# Fitting a minibinder to a bacterial phosphoesterase

The binder covers a surface of a bacterial phosphoesterase made up of an exposed strand edge and the helices and loops beside it. This 63-residue minibinder pairs its second strand with that edge and lays its first helix across the neighbouring surface.

Target sequence: MRIGIISDTHMPRRGNTLPQFVLEAFSNVDMILHAGDINDWSVLRELNELAPTTAIAGNTDSPAMADILGQKITLELDGFQVGLTHGHLGRGKTTPERALHTFPDADVIVFGHSHQPYNKDHNGQLLLNPGSATDPRGEPRPSVAILTLTDAGASAEIVYR

Starting binder: MRYVKYTLVDLATGERIVMKVEGDPAKVPEYRVAYALSSFLRLVKRILGPRKRKLRLTVEIED

Computed backbone of the complex, before any changes:
């Protein structure tokens, strides 16, 4: 199973449509996860045209959007527990710490918020932040991720523009 | 912490798909439940494919 991971799109402020590299990176995924700071519903409409999309709200999303999407989702896919959160809530001094504390039992934890790509194993838990597809801030390039679930385990790749 | 849990089981194969969305259903608008269910069913269709199937969908509130 191939899962497109995207976060912190901040649209329309950061543009009116998804960047072309996102469309290319997600051309052959089974589903998409958006880890929040979406801002406009059109982002989710565009992503859903590529593949079934599950999203949570981030700290810059409207209260109305947060009420619809929620801020914490767990998925069970092919025997893997996948947690989805933005990373702005809960215990911890850093975004990865807050994500880890949110899902102590997940196999994969998908988060955003920092706009910094992160792809590391923590005691058998894969912590994955795709970075921002539109607003890299201190990072040299925008990014997304591909999460792959197989019989061999969970792995991820950061895909830069 | 409360969840709405969506479970789909293919009755022929035993394949399972589960999604939990955090929230108190008594405080969550009906359109959040409708949105989450729609997203879940879209995911199910993609993963299980177009074959004719006998499926069980369960929606539960968990603490």
């Amino acid at each position: 199973m191939r899962i497109g991971i995207i976060s912190d799109t901040h649209m329309p402020r950061r543009g009116n449509t998804l960047p072309q590299f996102v469309l290319e990176a997600f051309s052959n995924v089974d589903m998409i996860l958006h880890a929040g700071d979406i801002n406009d519903w059109s982002v989710l409409r565009e992503l859903n045209e590529l593949a079934p999309t599950t999203a949570i709200a981030g700290n810059t999303d409207s209260p109305a959007m947060a009420d619809i999407l929620g801020q914490k989702i767990t998925l069970e896919l092919d025997g893997f527990q996948v947690g989805l959160t933005h990373g702005h809530l809960g215990r911890g001094k850093t975004t990865p710490e807050r994500a880890l504390h949110t899902f102590p039992d997940a196999d994969v934890i998908v988060f955003g918020h920092s706009h910094q790509p992160y792809n590391k194993d923590h005691n058998g838990q894969l912590l994955l932040n795709p970075g921002s597809a539109t607003d890299p801030r201190g990072e040299p390039r925008p990014s997304v991720a591909i999460l792959t679930l197989t019989d061999a385990g969970a792995s991820a790749e950061i895909v830069y523009r | 912490m409360r969840y709405v849990k969506y479970t789909l089981v293919d009755l022929a194969t035993g394949e399972r798909i589960v999604m939990k969305v955090e929230g108190d259903p008594a405080k969550v608008p009906e359109y959040r439940v409708a949105y989450a269910l729609s997203s879940f069913l879209r995911l199910v269709k993609r993963i299980l494919g177009p074959r004719k199937r006998k499926l069980r969908l369960t929606v539960e509130i968990e603490d």

All structures and binding effects described here are computed predictions rather than measurements. Each step makes one or more substitutions in the parent, the best binder so far, and is judged against it.

## The paired strand and the helix beside it

What does I17->H do in the binder's second strand? It is predicted to be harmful, and the parent stays. The isoleucine only grazes target E76 and L77, and the variant cannot be placed reliably, so contacts explain little. Isoleucine favors strands, and histidine may support this one less well.

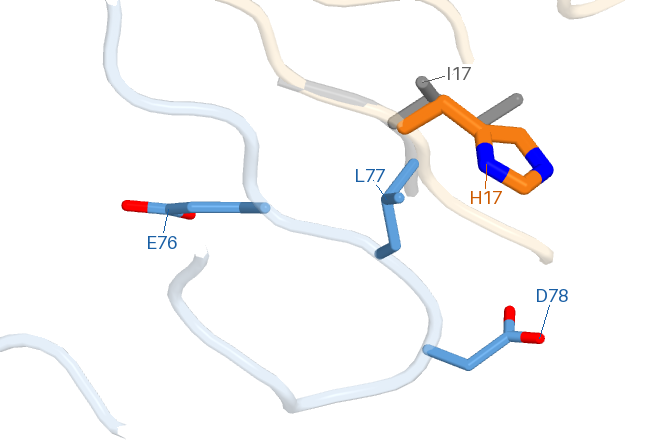
I17->H near target E76, L77 and D78, with the old side chain gray, the new one orange and target residues blue. The close-ups each come from a single predicted structure, whose polar contacts are dashed; the description keeps to bonds found in a majority of the models.

How does V21->W + L43->Y fare, with one substitution in the strand and one in the helix? The pair is predicted to be very harmful and is dropped. In the parent, V21 rests on target I73 and L43 on target M31, while the variant has no dependable pose. Large aromatic rings may crowd these hydrophobic contacts, though either substitution could be responsible.

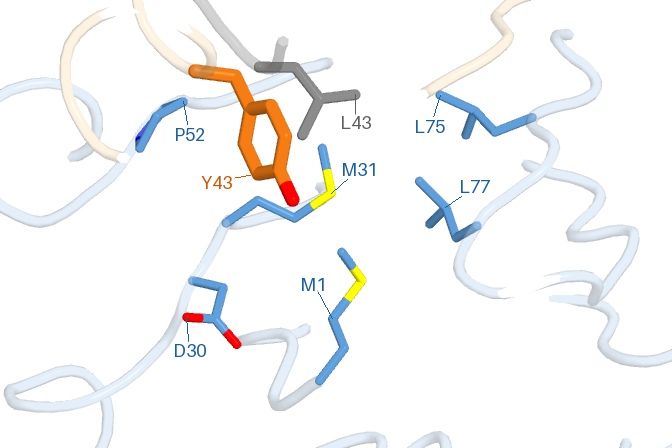
L43->Y among target M1, D30, M31, P52, L75 and L77.

What follows from R16->M + R46->A, which removes an arginine from both strand and helix? This is predicted to be very harmful, so both arginines stay. Binder R16 only brushes target E76, but binder R46 hydrogen-bonds to the backbone of target V29 and lies against target D30 and P52. No reliable pose emerges for the variant. Alanine's short reach is a plausible cause, but both substitutions remove positive charge near acidic target residues, and their effects cannot be separated.

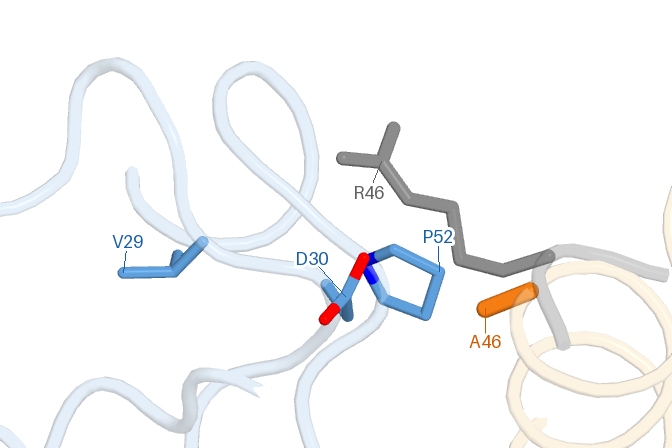
R46->A beside target V29, D30 and P52.

## The helix face

What happens with S39->Q, midway along the binder's helix? It is predicted to be helpful, and Q39 joins the parent. Serine scarcely reaches target T53, whereas glutamine hydrogen-bonds to that residue's backbone and to target N48. The longer side chain appears to carry its amide across a gap that serine cannot span. Elsewhere, binder R42 gains a hydrogen bond to the backbone of target N48, while binder M19 loses its packing against target I73.

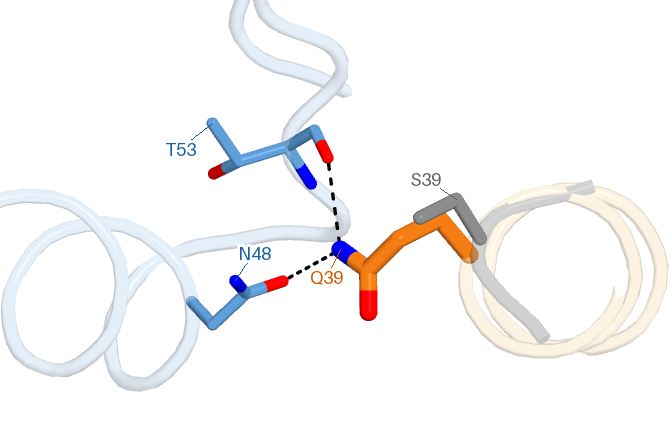
S39->Q with target N48 and T53.

How does K27->N + Y31->W affect the helix and the loop leading into it? The combination is predicted to be harmful and is set aside. Binder position 27 has no lasting target contact before or after. Binder Y31 leans on target I68, and tryptophan keeps that contact while adding target D67. The contacts do not explain the loss, but they show that touching more residues need not improve a design.

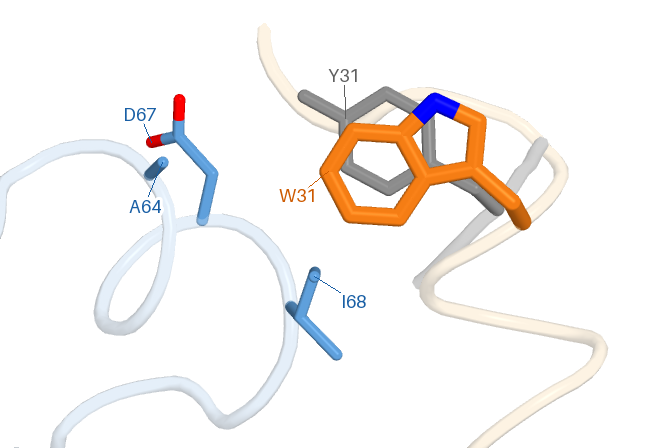
Y31->W near target A64, D67 and I68.

What is the effect of R32->K + Q39->I, both in the helix? It is predicted to be very harmful, leaving the parent unchanged. Binder R32 hydrogen-bonds to the backbone of target D67 and sits against target I68, while binder Q39 bonds to target N48 and T53. The variant has no trustworthy placement. Isoleucine cannot make glutamine's side-chain hydrogen bonds, and lysine lacks arginine's broad, flat donor group, so either loss might matter.

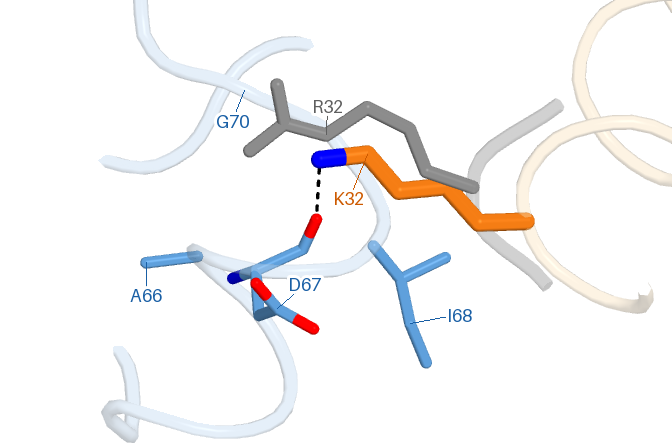
R32->K beside target A66, D67, I68 and G70.

What does Y35->F, the removal of one hydroxyl from the helix, do? It is predicted to be harmful, so tyrosine remains. Both rings nestle against target W41, I68 and L69, and the contacts offer no explanation. The hydroxyl may suit a partly exposed edge of this hydrophobic patch, or help the binder's own structure.

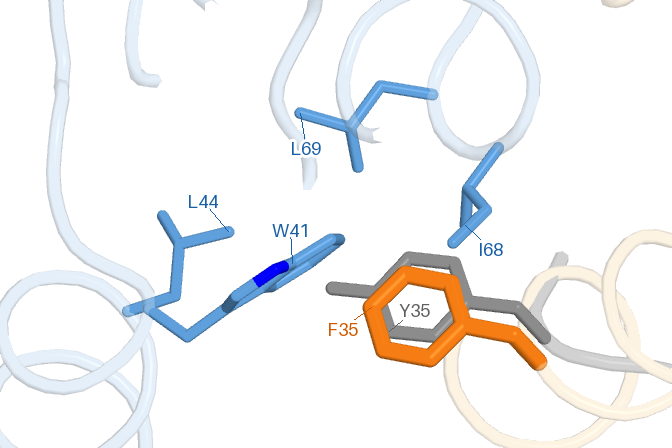
Y35->F against target W41, L44, I68 and L69.

What if a strand substitution accompanies it, as V21->M + Y35->F? Together they are predicted to be very harmful, and neither is kept. The parent sets V21 on target I73 and Y35 on the hydrophobic patch, but the variant finds no convincing pose. Since Y35->F alone costs less in the same parent, methionine appears to add harm, perhaps because the space over target I73 suits a compact side chain.

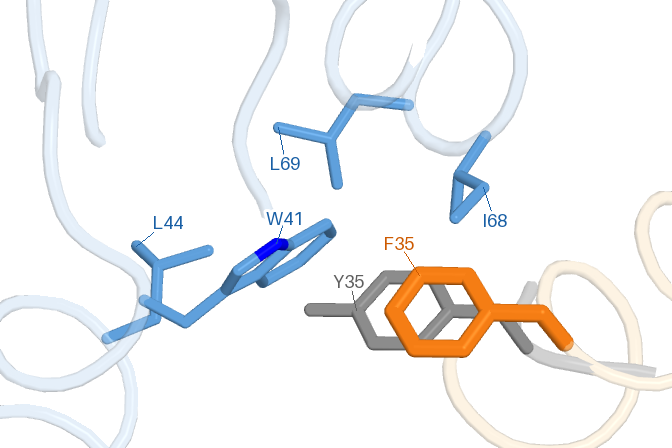
Y35->F, one of the paired substitutions, with target W41, L44, I68 and L69.

## Toward the ends of the helix

How does the helix respond to R32->W + L43->I? The pair is predicted to be helpful, and both pass into the parent. Tryptophan gives up arginine's hydrogen bond to the backbone of target D67 and only skims target D67, I68 and G70. Isoleucine rests on target M31, as leucine does.

Meanwhile, binder K27 gains packing and a salt bridge with target D67, binder Q39 loses its bond to target N48, and binder E15 comes near the like charge of target D78. The new salt bridge may offset the losses, but this step alone credits neither substitution.

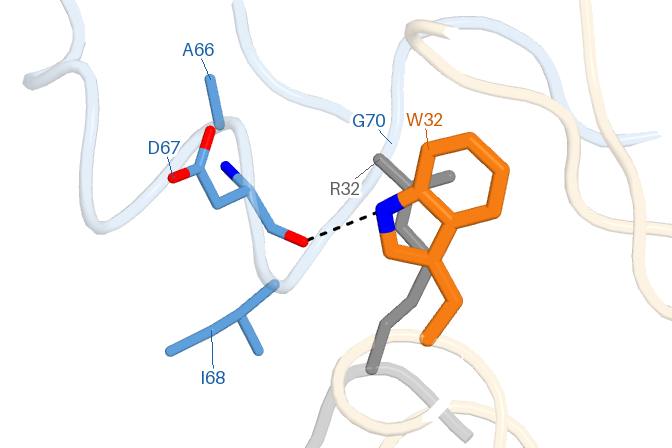
R32->W near target A66, D67, I68 and G70.

What does the reversal W32->R do while I43 stays? It is predicted to be harmful, so the parent keeps tryptophan. Arginine regains its bond to the backbone of target D67 and presses on target D67 and I68. However, binder K27 loses its packing and salt bridge with target D67, and binder E22 loses a backbone hydrogen bond with target Q71. Tryptophan's advantage in this parent may therefore lie in the contacts it allows other residues to make.

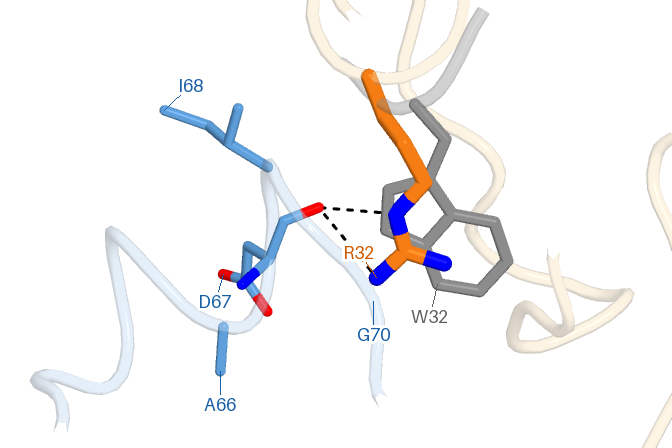
W32->R beside target A66, D67, I68 and G70.

What comes of I43->K, farther along the helix? This substitution is predicted to be very harmful and is discarded. Isoleucine lies against target M31, and the lysine variant cannot be positioned with confidence. Leucine and isoleucine both fit here, which suggests a hydrophobic site where burying a charge is costly.

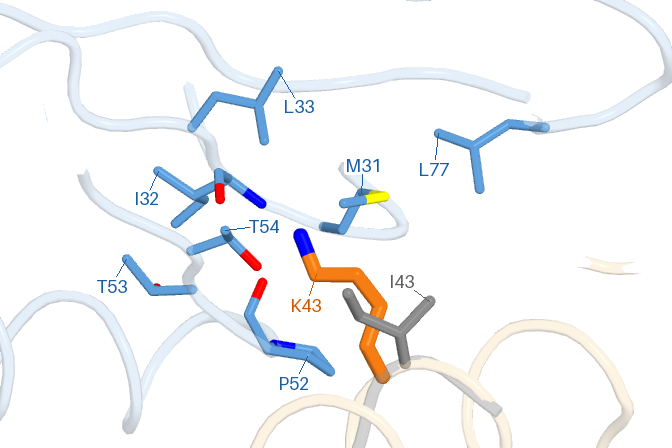
I43->K, with the variant laid onto the parent's pose, near target M31, L33, P52, T54 and L77.

## The charged side of the strand

How does V18->E fare in the second strand? It is predicted to be harmful, and valine stays. Both residues pair through the backbone with target E76. Valine also lies against that residue, whereas glutamate brings a second negative charge close to it. Repulsion and lost packing are the likely costs, even with the backbone bond intact.

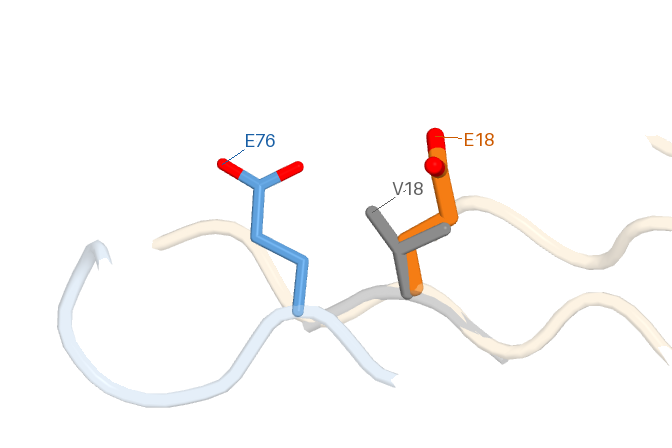
V18->E opposite target E76.

What about M1->Y + R16->W, at the binder's N-terminus and in its strand? The pair is predicted to be harmful and is not carried forward. Binder M1 touches target K72, but tyrosine finds no steady partner. In this parent, R16 packs and forms a salt bridge with target E76, whereas tryptophan merely grazes target E76 and D78. Binder M19 regains contact with target I73, apparently too little to compensate. Either substitution may contribute to the loss.

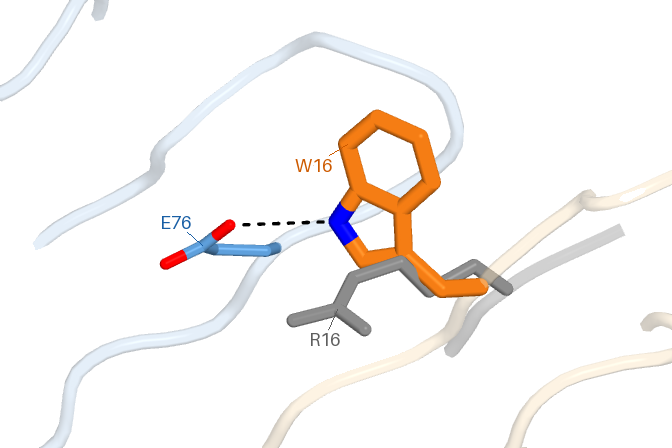
R16->W beside target E76.

## The helix flank and the connecting loop

What does the charge reversal R42->E do in the helix? It is predicted to be harmless, with no real change, so the parent keeps arginine. Glutamate retains the contact with target P52 but loses arginine's packing on target N48 and its hydrogen bonds to that residue's side chain and backbone. Those interactions seem dispensable, at least with glutamate in their place.

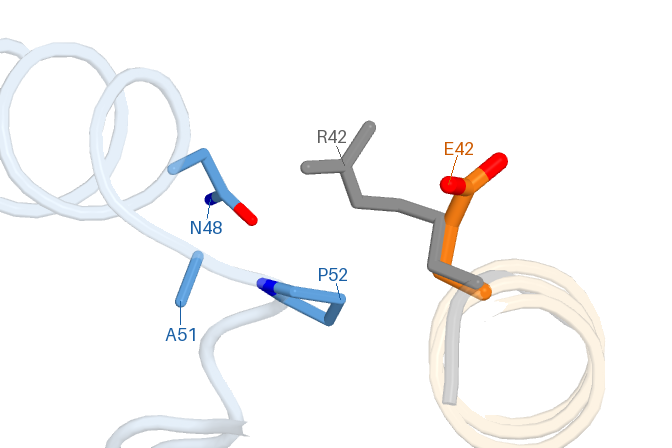
R42->E near target N48, A51 and P52.

How does A26->P play out in the loop between strand and helix? It is predicted to be helpful, and P26 enters the parent. Alanine has no steady target contact, while proline settles against target D67. Binder K27 and Y31 both stop packing there, and the K27 salt bridge disappears. Because proline restricts the backbone, it may hold the loop in a favorable shape as well as supply a contact.

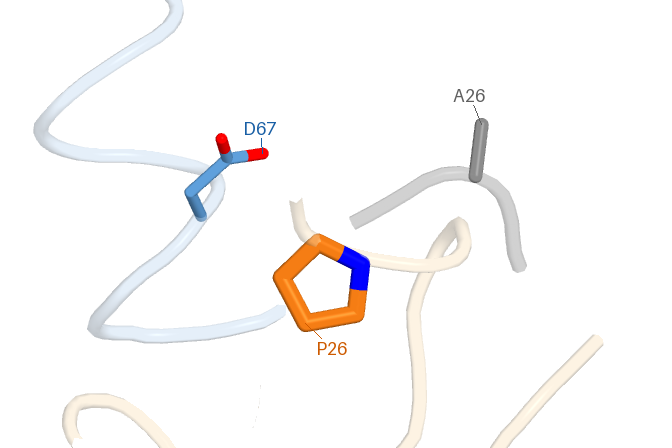
A26->P by target D67, with the old binder laid onto the new pose.

What results from E22->D + G23->S, where the strand meets that loop? The pair is predicted to be harmless, about level with the parent, and is not adopted. Aspartate preserves the backbone bonds with target Q71 and K72 and the packing on K72, but loses the salt bridge to it. Glycine lightly touches target Q71, and serine also brushes target A66 and G70. Binder D24 gains a backbone hydrogen bond to target Q71, so small gains and losses may cancel.

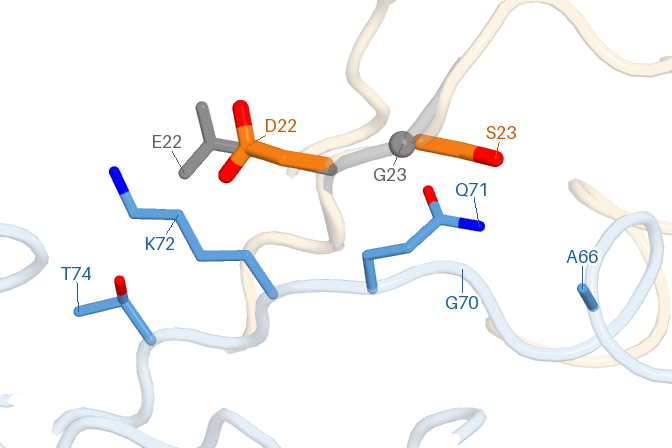
E22->D + G23->S with target A66, G70, Q71, K72 and T74.

What does R42->I do back in the helix? Isoleucine is predicted to be harmful, and arginine stays. Like glutamate, it keeps the contact with target P52 and loses those with target N48, so the missing bonds alone cannot explain the result. A branched, nonpolar side chain may be less suited to the helix or its polar surroundings than either charged residue.

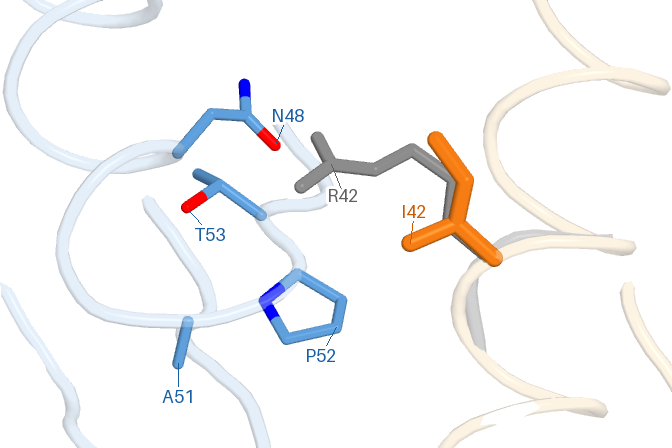
R42->I near target N48, A51, P52 and T53.

How does W32->R fare in the helix of the present parent? It is predicted to be very helpful and is kept. Tryptophan only skims the surface, whereas arginine hydrogen-bonds to the backbones of target A66 and D67 and rests on target I68. Binder D24 and K27 also gain backbone hydrogen bonds, to target Q71 and D67 respectively.

Only P26 distinguishes this parent from the one in which the same substitution is predicted to be harmful. Proline may arrange the loop so that it and arginine can engage the target together, and the K27 salt bridge is no longer there to lose.

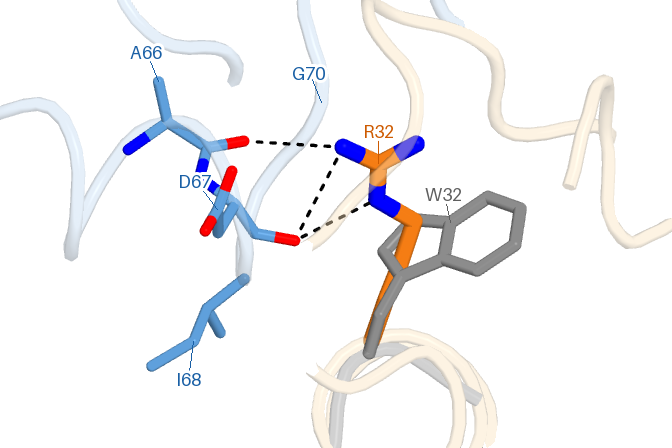
W32->R with target A66, D67, I68 and G70.

## The whole interface

The best design overall carries A26->P + S39->Q + L43->I, with position 32 back at its original arginine. It is predicted to be far better than the start, and its interface is modelled with confidence.

Final binder: MRYVKYTLVDLATGERIVMKVEGDPPKVPEYRVAYALSQFLRIVKRILGPRKRKLRLTVEIED

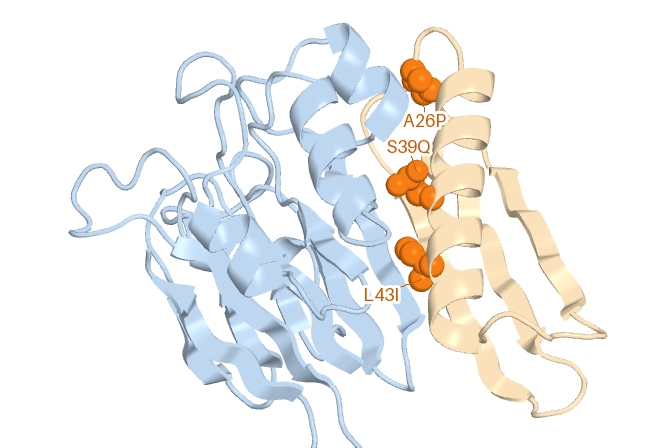
The final complex, with the target pale blue, the binder pale orange and side chains that differ from the start as orange spheres.

The predictions favor a binder strand whose positions 18, 20 and 22 pair with the backbone of target E76, T74, K72 and Q71. They favor compact V21 over target I73, and V18 and R16 beside target E76, with no acidic residue at binder position 18.

In the binder's loop and helix, they favor P26 together with R32 around target A66 to I68, Y35 on the patch at target W41, and Q39 reaching target N48 and T53. An aliphatic residue suits binder position 43, against target M31, and lysine should be avoided there. Binder R46 seems worth keeping near target D30, although it is never changed alone. Binder position 42 accepts either charge but fares worse with isoleucine, and bulky rings at positions 21 and 43 together are strongly disfavored.